# Fitting a helical minibinder to a DtxR-type domain

This site poses a familiar chemical problem: a patch of leucine, isoleucine and methionine on neighboring helices, bordered by charged side chains. A binder has to cover the greasy part without crowding it or burying a charge that has no partner. The target is an HTH DtxR-type domain-containing protein from unclassified Bacillota, and the binder has 63 residues.

Target sequence: MKYQESSEMYIKTIYMLEKDHGHVHITDLSRVLNVTKPSVTKATELLKNRGLLDKEGYGPVKLTEEGRIMAEQIMNRHEIIAKCLRKTLNLSEEEVEENACRMEHIVTDAMVDAMAEILKCDEGDGNE

Starting binder: MNAAEFEQRRRDLIEDIAAMRVAIAMVGVYIARLPPGSRRRRRLERLRRRSRRQLRRMERALQ

Co-folded model of the target and the binder:
Amino acid sequence: MKYQESSEMYIKTIYMLEKDHGHVHITDLSRVLNVTKPSVTKATELLKNRGLLDKEGYGPVKLTEEGRIMAEQIMNRHEIIAKCLRKTLNLSEEEVEENACRMEHIVTDAMVDAMAEILKCDEGDGNE
Amino acid sequence: MNAAEFEQRRRDLIEDIAAMRVAIAMVGVYIARLPPGSRRRRRLERLRRRSRRQLRRMERALQ
């Protein structure tokens, strides 16, 4: 659980910085996350080994397609559920928030993944 | 388990059942928007069936 949260923090941060600046370096992550550069290097190497990011020596880190998909799921799990509720059901904002909070702990990862795929599909990123 | 703990677990389960019903309804609306026979629709239909089985287990536990 704690290690999963740490990996999620790195993936989310890389995703945000990549969108804002187009490239992400170890020093950027060290600064933003307030962790040491050796810690960032170790964490990014583990994520690379899992196929979630690419990095070239001292050059930038970049999310793979799998890494980007994971980041979208991690970054806005609550928001993913809330957006799907808003688009699908005619619920008040209070009802959306309450249900999203409850769903996060009772729905399976497969359900959340499906919701994320629904949102990506609406943006024209078709997938089988 | 004492009476207070039993009532709290029951109350939590009632709320979880309600949220699961909303989740299943949402998936159902989206399924209806997908082309009949598509791979994505079939995948979501399988997910809905699994979710309905889980909902029935939760409802039985409420008794």

Nothing here has been assayed, and all structures and binding effects are a model's predictions.

At the start, the binder's first helix makes most of the contacts. Its Glu15 and Ala19 meet target Arg102, its Ala23 and Met26 lie on the nonpolar patch, and its Tyr30 reaches target Ile118. The second helix contributes Arg40 and Leu47. Each step makes substitutions in the incumbent, the best binder so far, and is judged against it.

## Step 1: Asp12Glu

Asp12Glu leaves predicted binding essentially unchanged. The aspartate on the binder's first helix has no steady target contact, and the longer glutamate only grazes target Met1. The extra reach apparently finds nothing useful here, so the starting design remains the incumbent.

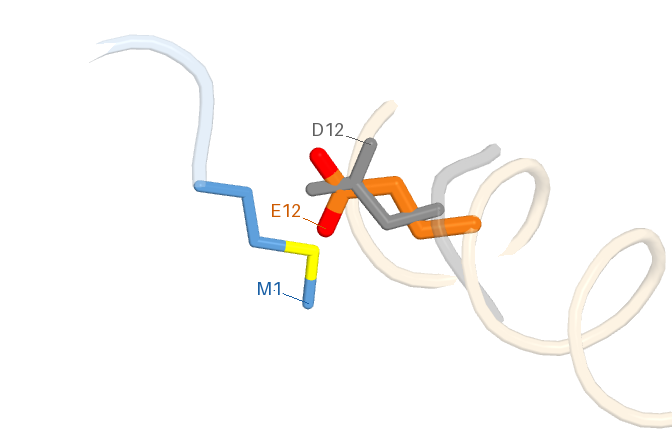
Asp12Glu near target Met1, with the old side chain in gray, the new one in orange and target residues in blue. These views use one predicted model apiece and draw its polar contacts as dashes; the text goes by what most predictions agree on, which may be fewer bonds.

## Step 2: Asp16Ser

With Asp16Ser, the binder is predicted to bind more weakly. Asp16, a turn further along, rests against target Ile106, but the serine variant cannot be placed reliably. Serine gives up both size and charge, and either could matter. The aspartate stays.

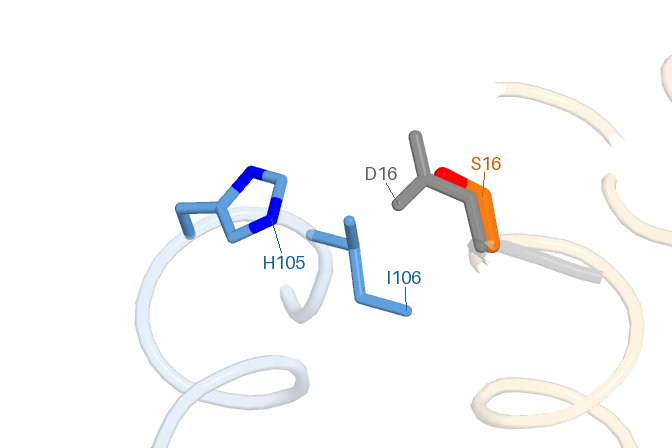
Asp16Ser laid onto the incumbent's pose, beside target His105 and Ile106.

## Step 3: Asp16Ser/Val22Ile/Val27Thr/Tyr30Gln

Asp16Ser/Val22Ile/Val27Thr/Tyr30Gln gives a predicted loss and is discarded. In the incumbent, Val22 touches target Asn99 and Met103, Val27 covers target Met111, and Tyr30 meets target Ile118. Threonine and glutamine would bring polar groups to nonpolar partners, but the variant has no dependable pose. Since Asp16Ser is unfavorable alone, the other substitutions cannot be judged from this result.

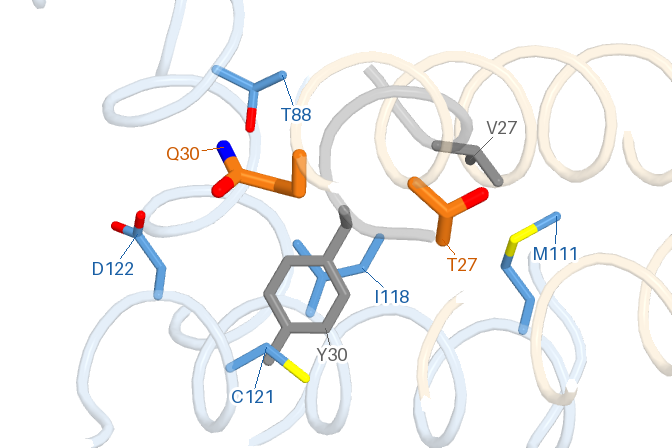
Tyr30Gln and Val27Thr with target Thr88, Met111, Ile118, Cys121 and Asp122.

## Step 4: Tyr30Gln

Tyr30Gln on its own is predicted to destabilize the complex. The binder's tyrosine lays its ring against target Ile118 and hydrogen bonds to target Asp122, whereas the glutamine variant settles into no clear binding mode. Glutamine can also hydrogen bond, so the lost nonpolar surface is the likelier problem. The incumbent is unchanged.

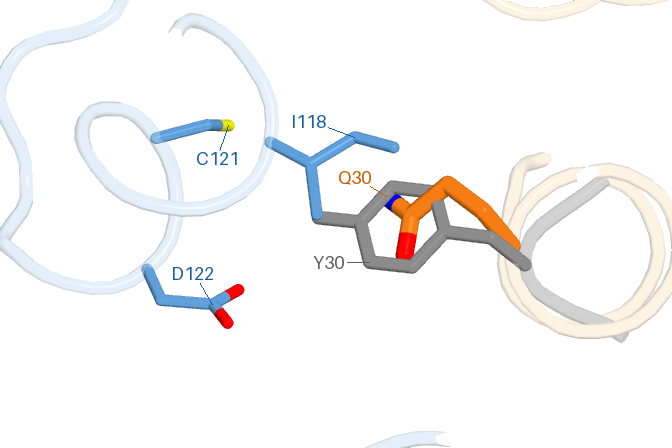
Tyr30Gln superimposed on the incumbent's pose, near target Ile118, Cys121 and Asp122.

## Step 5: Met26Arg

Met26Arg is a predicted loss. The binder's Met26 sits in the middle of the patch, against target Cys84, Leu85, Thr88 and Met115. The model cannot place the arginine variant with confidence, plausibly because a charged group would have to shed its water among residues that offer no countercharge. Methionine is kept.

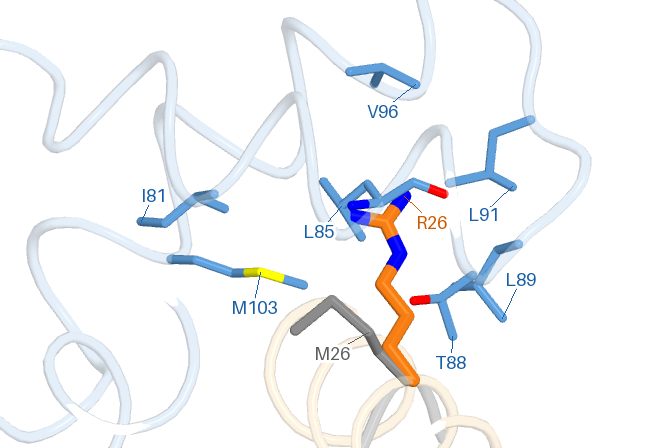
Met26Arg laid onto the incumbent's pose, among target Ile81, Leu85, Thr88, Leu89, Leu91, Val96 and Met103.

## Step 6: Met20Lys/Ala23Met/Tyr30Asp/Leu47Val

The Met20Lys/Ala23Met/Tyr30Asp/Leu47Val variant is predicted to bind more weakly and is dropped. It puts charges where Met20 grazes target Ile106 and Tyr30 covers target Ile118. It also enlarges Ala23, which faces target Met103, and shortens Leu47, which lies on target Ala110 and Met111. Any of these could hurt, and the uncertain pose does not tell them apart.

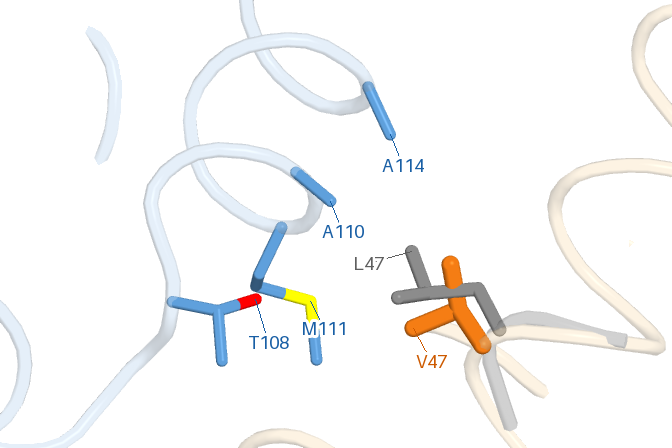
Leu47Val overlaid on the incumbent's pose, with target Thr108, Ala110, Met111 and Ala114.

## Step 7: Tyr30Met

Tyr30Met brings a large predicted gain and becomes the incumbent. Methionine gives up the hydrogen bond to target Asp122, keeps target Ile118 and adds target Cys84, Thr88 and Met115. A flexible nonpolar chain seems to fit between these helices better than a rigid ring, a reading that also suits the losses with glutamine and, less directly, aspartate.

Contacts shift elsewhere too. Binder Met20 settles on target Ile106, binder Met26 reaches target Met103, and binder Arg33 hydrogen bonds to the backbone of target Lys87. Meanwhile, the binder's Glu15 loses its salt bridge to target Arg102, and its Val22 leaves target Met103.

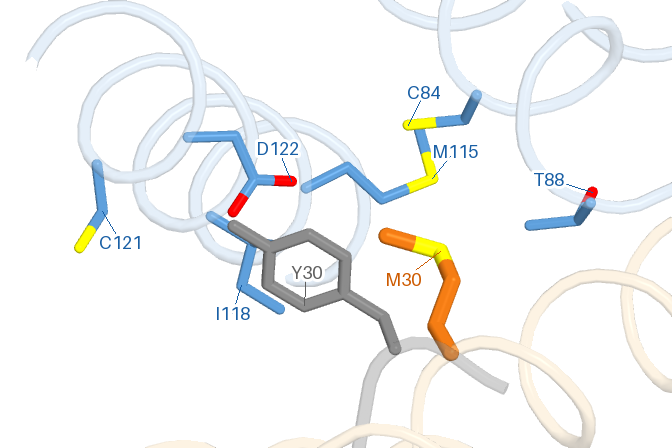
Tyr30Met with target Cys84, Thr88, Met115, Ile118, Cys121 and Asp122.

## Step 8: Arg40Gln

Arg40Gln makes no appreciable difference to predicted binding. In the new incumbent, this second-helix arginine lies against target Cys121 and forms a salt bridge with target Glu117. Glutamine trades those contacts for target Ile118. The ion pair may be worth little because water competes for it, or the new packing may compensate. Arg40 is retained.

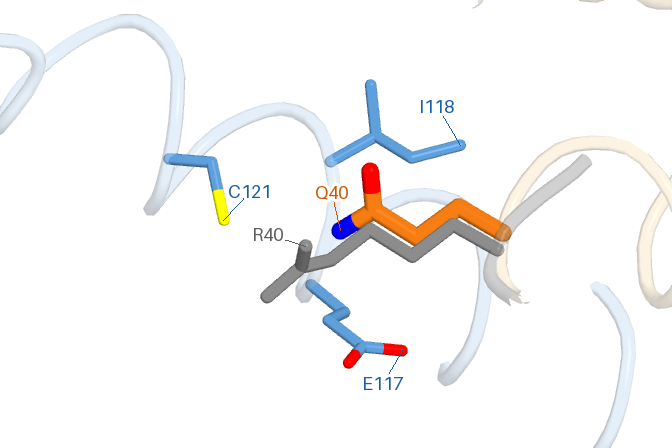
Arg40Gln beside target Glu117, Ile118 and Cys121.

## Step 9: Asp12Glu/Glu15Leu/Arg40Gln/Arg50Asp

Asp12Glu/Glu15Leu/Arg40Gln/Arg50Asp is predicted to stabilize the complex, and all four substitutions carry forward. Most of the new contacts center on target Arg102. Binder Leu15 packs against it, where Glu15 had no steady contact. Binder Glu12 forms a salt bridge to it, where Asp12 only brushed target Lys2, and the unchanged Asp16 pairs with it as well. This suits arginine, which has a hydrocarbon stem to cover and a charged tip to neutralize.

On the second helix, Gln40 rests on target Glu117, and position 50 has no steady contact before or after. Binder Met30 slips off target Thr88. Asp12Glu and Arg40Gln were each neutral alone, making Glu15Leu an appealing explanation, but Arg50Asp or a joint effect cannot be excluded.

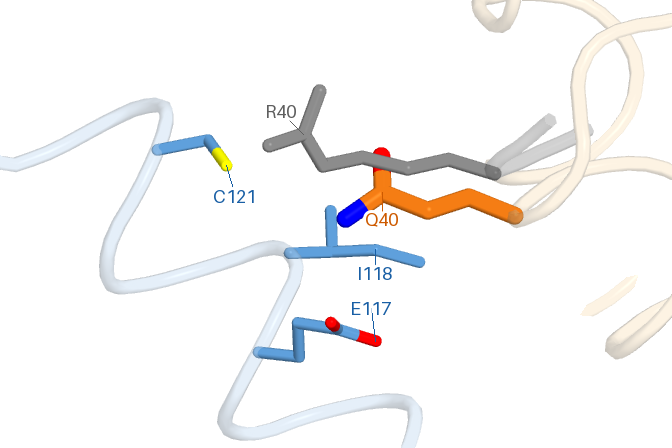
Arg40Gln, one of this step's substitutions, with target Glu117, Ile118 and Cys121.

## Step 10: Arg9Ser/Met20Val/Leu47Met/Ser51Ala

Weaker binding is predicted for Arg9Ser/Met20Val/Leu47Met/Ser51Ala, so the incumbent stands. Ser9 loses the arginine's contact with target Lys2, Val20 still touches target Ile106, and Ala51 gives up a glancing contact with target Met111. Met47 keeps target Ala110 and Met111 and adds target Ala114, while binder Arg43 gains a hydrogen bond to that Ala110's backbone. These mixed changes do not explain the loss.

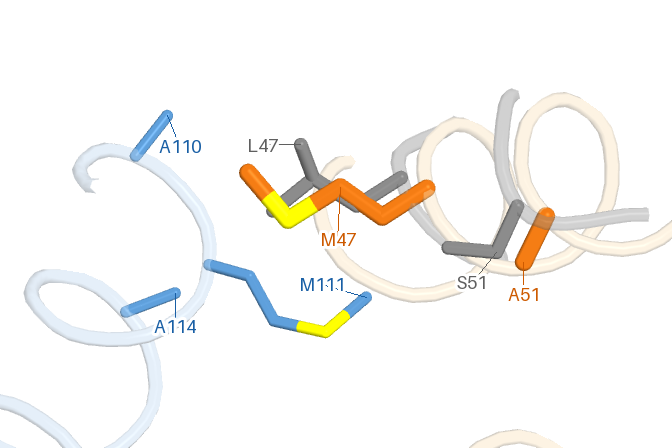
Leu47Met and Ser51Ala with target Ala110, Met111 and Ala114.

## Step 11: Arg9Met

After Arg9Met, predicted binding is about the same. The arginine, early in the binder's first helix, lies against target Lys2, while methionine finds no steady partner. That contact between like-charged residues probably contributes little, which also makes position 9 a less likely cause of the previous loss. The substitution is not adopted.

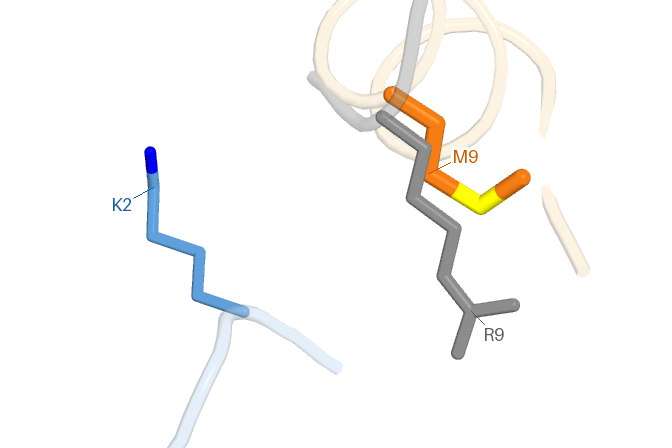
Arg9Met near target Lys2.

## Step 12: Leu34Met/Arg43Val/Leu47Phe/Arg48Ile

Leu34Met/Arg43Val/Leu47Phe/Arg48Ile produces a large predicted loss and is set aside. Met34, in the binder's loop, packs on target Ile118, which leucine only grazed. Val43 keeps target Ala114 and adds target Ala110, but cannot make the arginine's salt bridge to target Glu117. Phe47 stays on target Met111 while exchanging Ala110 for Ile106, and Ile48 loses a faint touch on Met111. The missing ion pair and the bulky ring are both suspects, though neither is tested alone.

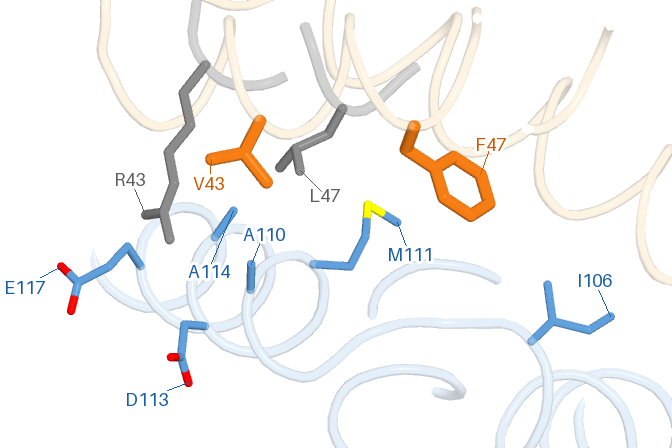
Arg43Val and Leu47Phe with target Ile106, Ala110, Met111, Asp113, Ala114 and Glu117.

## Step 13: Ala19Val

The Ala19Val binder is predicted to bind much more weakly. Ala19 sits directly against target Arg102, and with valine there the model finds no convincing pose. The helices probably approach too closely for a branched side chain, and valine is also a poorer helix former. Alanine stays.

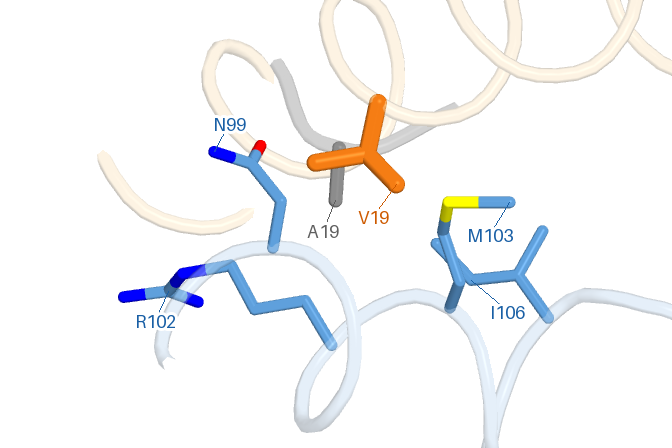
Ala19Val overlaid on the incumbent's pose, with target Asn99, Arg102, Met103 and Ile106.

## Step 14: Ala23Trp

Ala23Trp is predicted to destabilize the complex. Alanine touches target Met103, and tryptophan extends that to target Val107, Met111 and Met115. However, binder Met26 loses Met103 and Met115, and binder Val27 loses Met111. Although the binder's Val22 and Met30 regain target Met103 and Thr88, respectively, the ring seems to displace neighbors that already fit well. It is not carried forward.

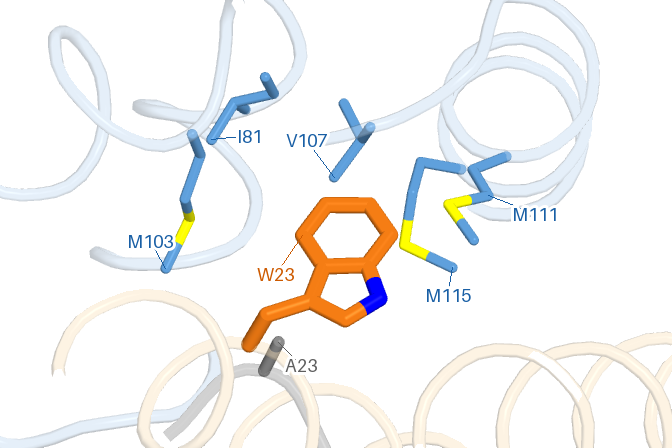
Ala23Trp among target Ile81, Met103, Val107, Met111 and Met115.

## Step 15: Ala23Phe

For Ala23Phe, the predicted loss is large. Phenylalanine reaches the same target residues as tryptophan. Binder Met26 again loses target Met103, Val27 loses target Met111, and now Leu47 loses target Ala110, while Val22 and Gln40 pick up target Met103 and Ile118, respectively. Crowding would account for both aromatic results, though the contacts do not show why the smaller ring fares worse. Ala23 remains.

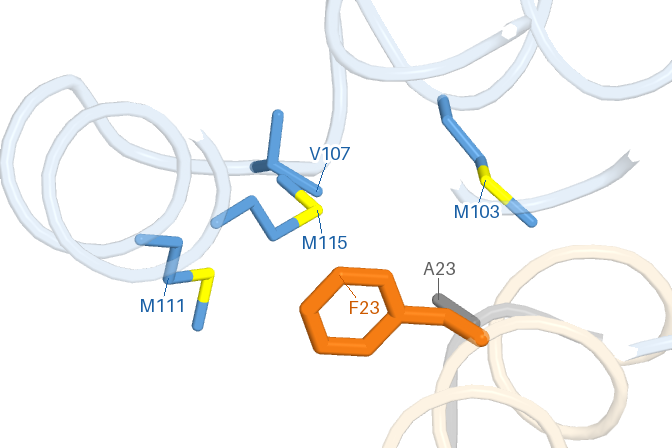
Ala23Phe among target Met103, Val107, Met111 and Met115.

## Step 16: Gln8Met/Val27Met/Arg33Glu/Gln40Tyr

Gln8Met/Val27Met/Arg33Glu/Gln40Tyr is predicted to bind more weakly, leaving the incumbent in place. Position 8 has no steady contact either way, Met27 keeps target Met111, and Tyr40 shifts from target Glu117 to Cys121. Binder Met30 regains target Thr88. Glu33 merely brushes target Lys87 and, lacking a side-chain donor, cannot replace the arginine's hydrogen bond to that backbone. This may contribute, but the substitutions are not separated.

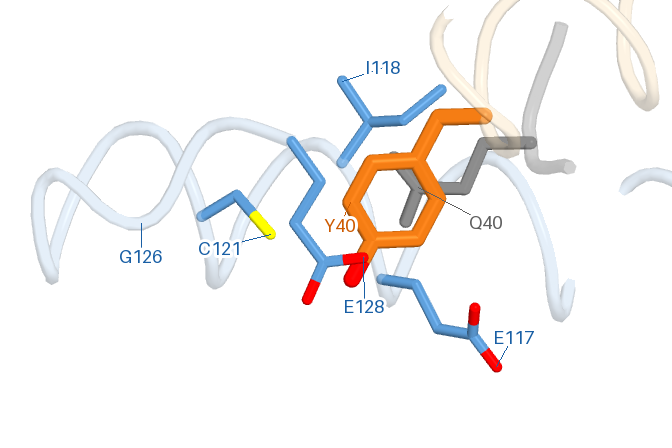
Gln40Tyr with target Glu117, Ile118, Cys121, Gly126 and Glu128.

## What this target wants from a binder

The best design is the one from step 9, carrying Asp12Glu/Glu15Leu/Tyr30Met/Arg40Gln/Arg50Asp. It has a confidently modelled interface and is predicted to bind much more tightly than the starting binder.

Final binder: MNAAEFEQRRRELILDIAAMRVAIAMVGVMIARLPPGSRQRRRLERLRRDSRRQLRRMERALQ

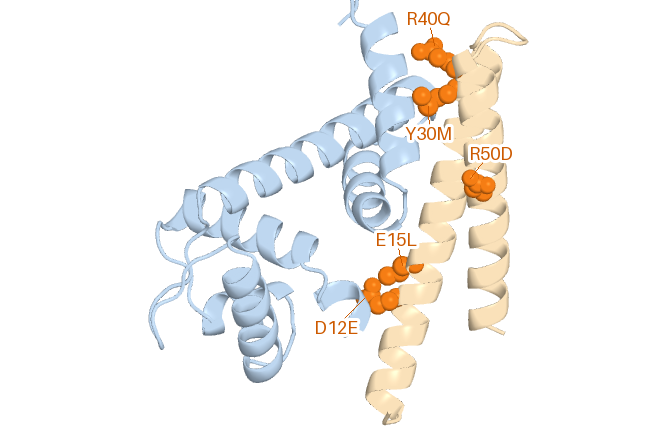
The final complex, with the target in pale blue, the binder in pale orange and side chains that differ from the start as orange spheres.

The predictions favor flexible nonpolar side chains at binder positions 26 and 30, where methionines together cover target Cys84, Leu85, Thr88, Met103, Met115 and Ile118. Binder Met20, Val27 and Leu47 extend that surface over target Ile106, Ala110 and Met111. Positions 19 and 23 do best as alanine, apparently because small side chains let the helix lie close.

At the rim, the favored arrangement surrounds target Arg102 with the binder's acidic Glu12 and Asp16 and its nonpolar Leu15. Binder Arg33 and Arg43 supply polar contacts to the target's Lys87 backbone and Glu117, although their individual value is untested. Positions 9 and 40 look more tolerant.

The predictions argue against charged or strongly polar side chains at 26 and 30, serine at 16, branching at 19 and aromatic rings at 23. A larger side chain that touches more of the target can still be a predicted loss when its neighbors give up their own contacts.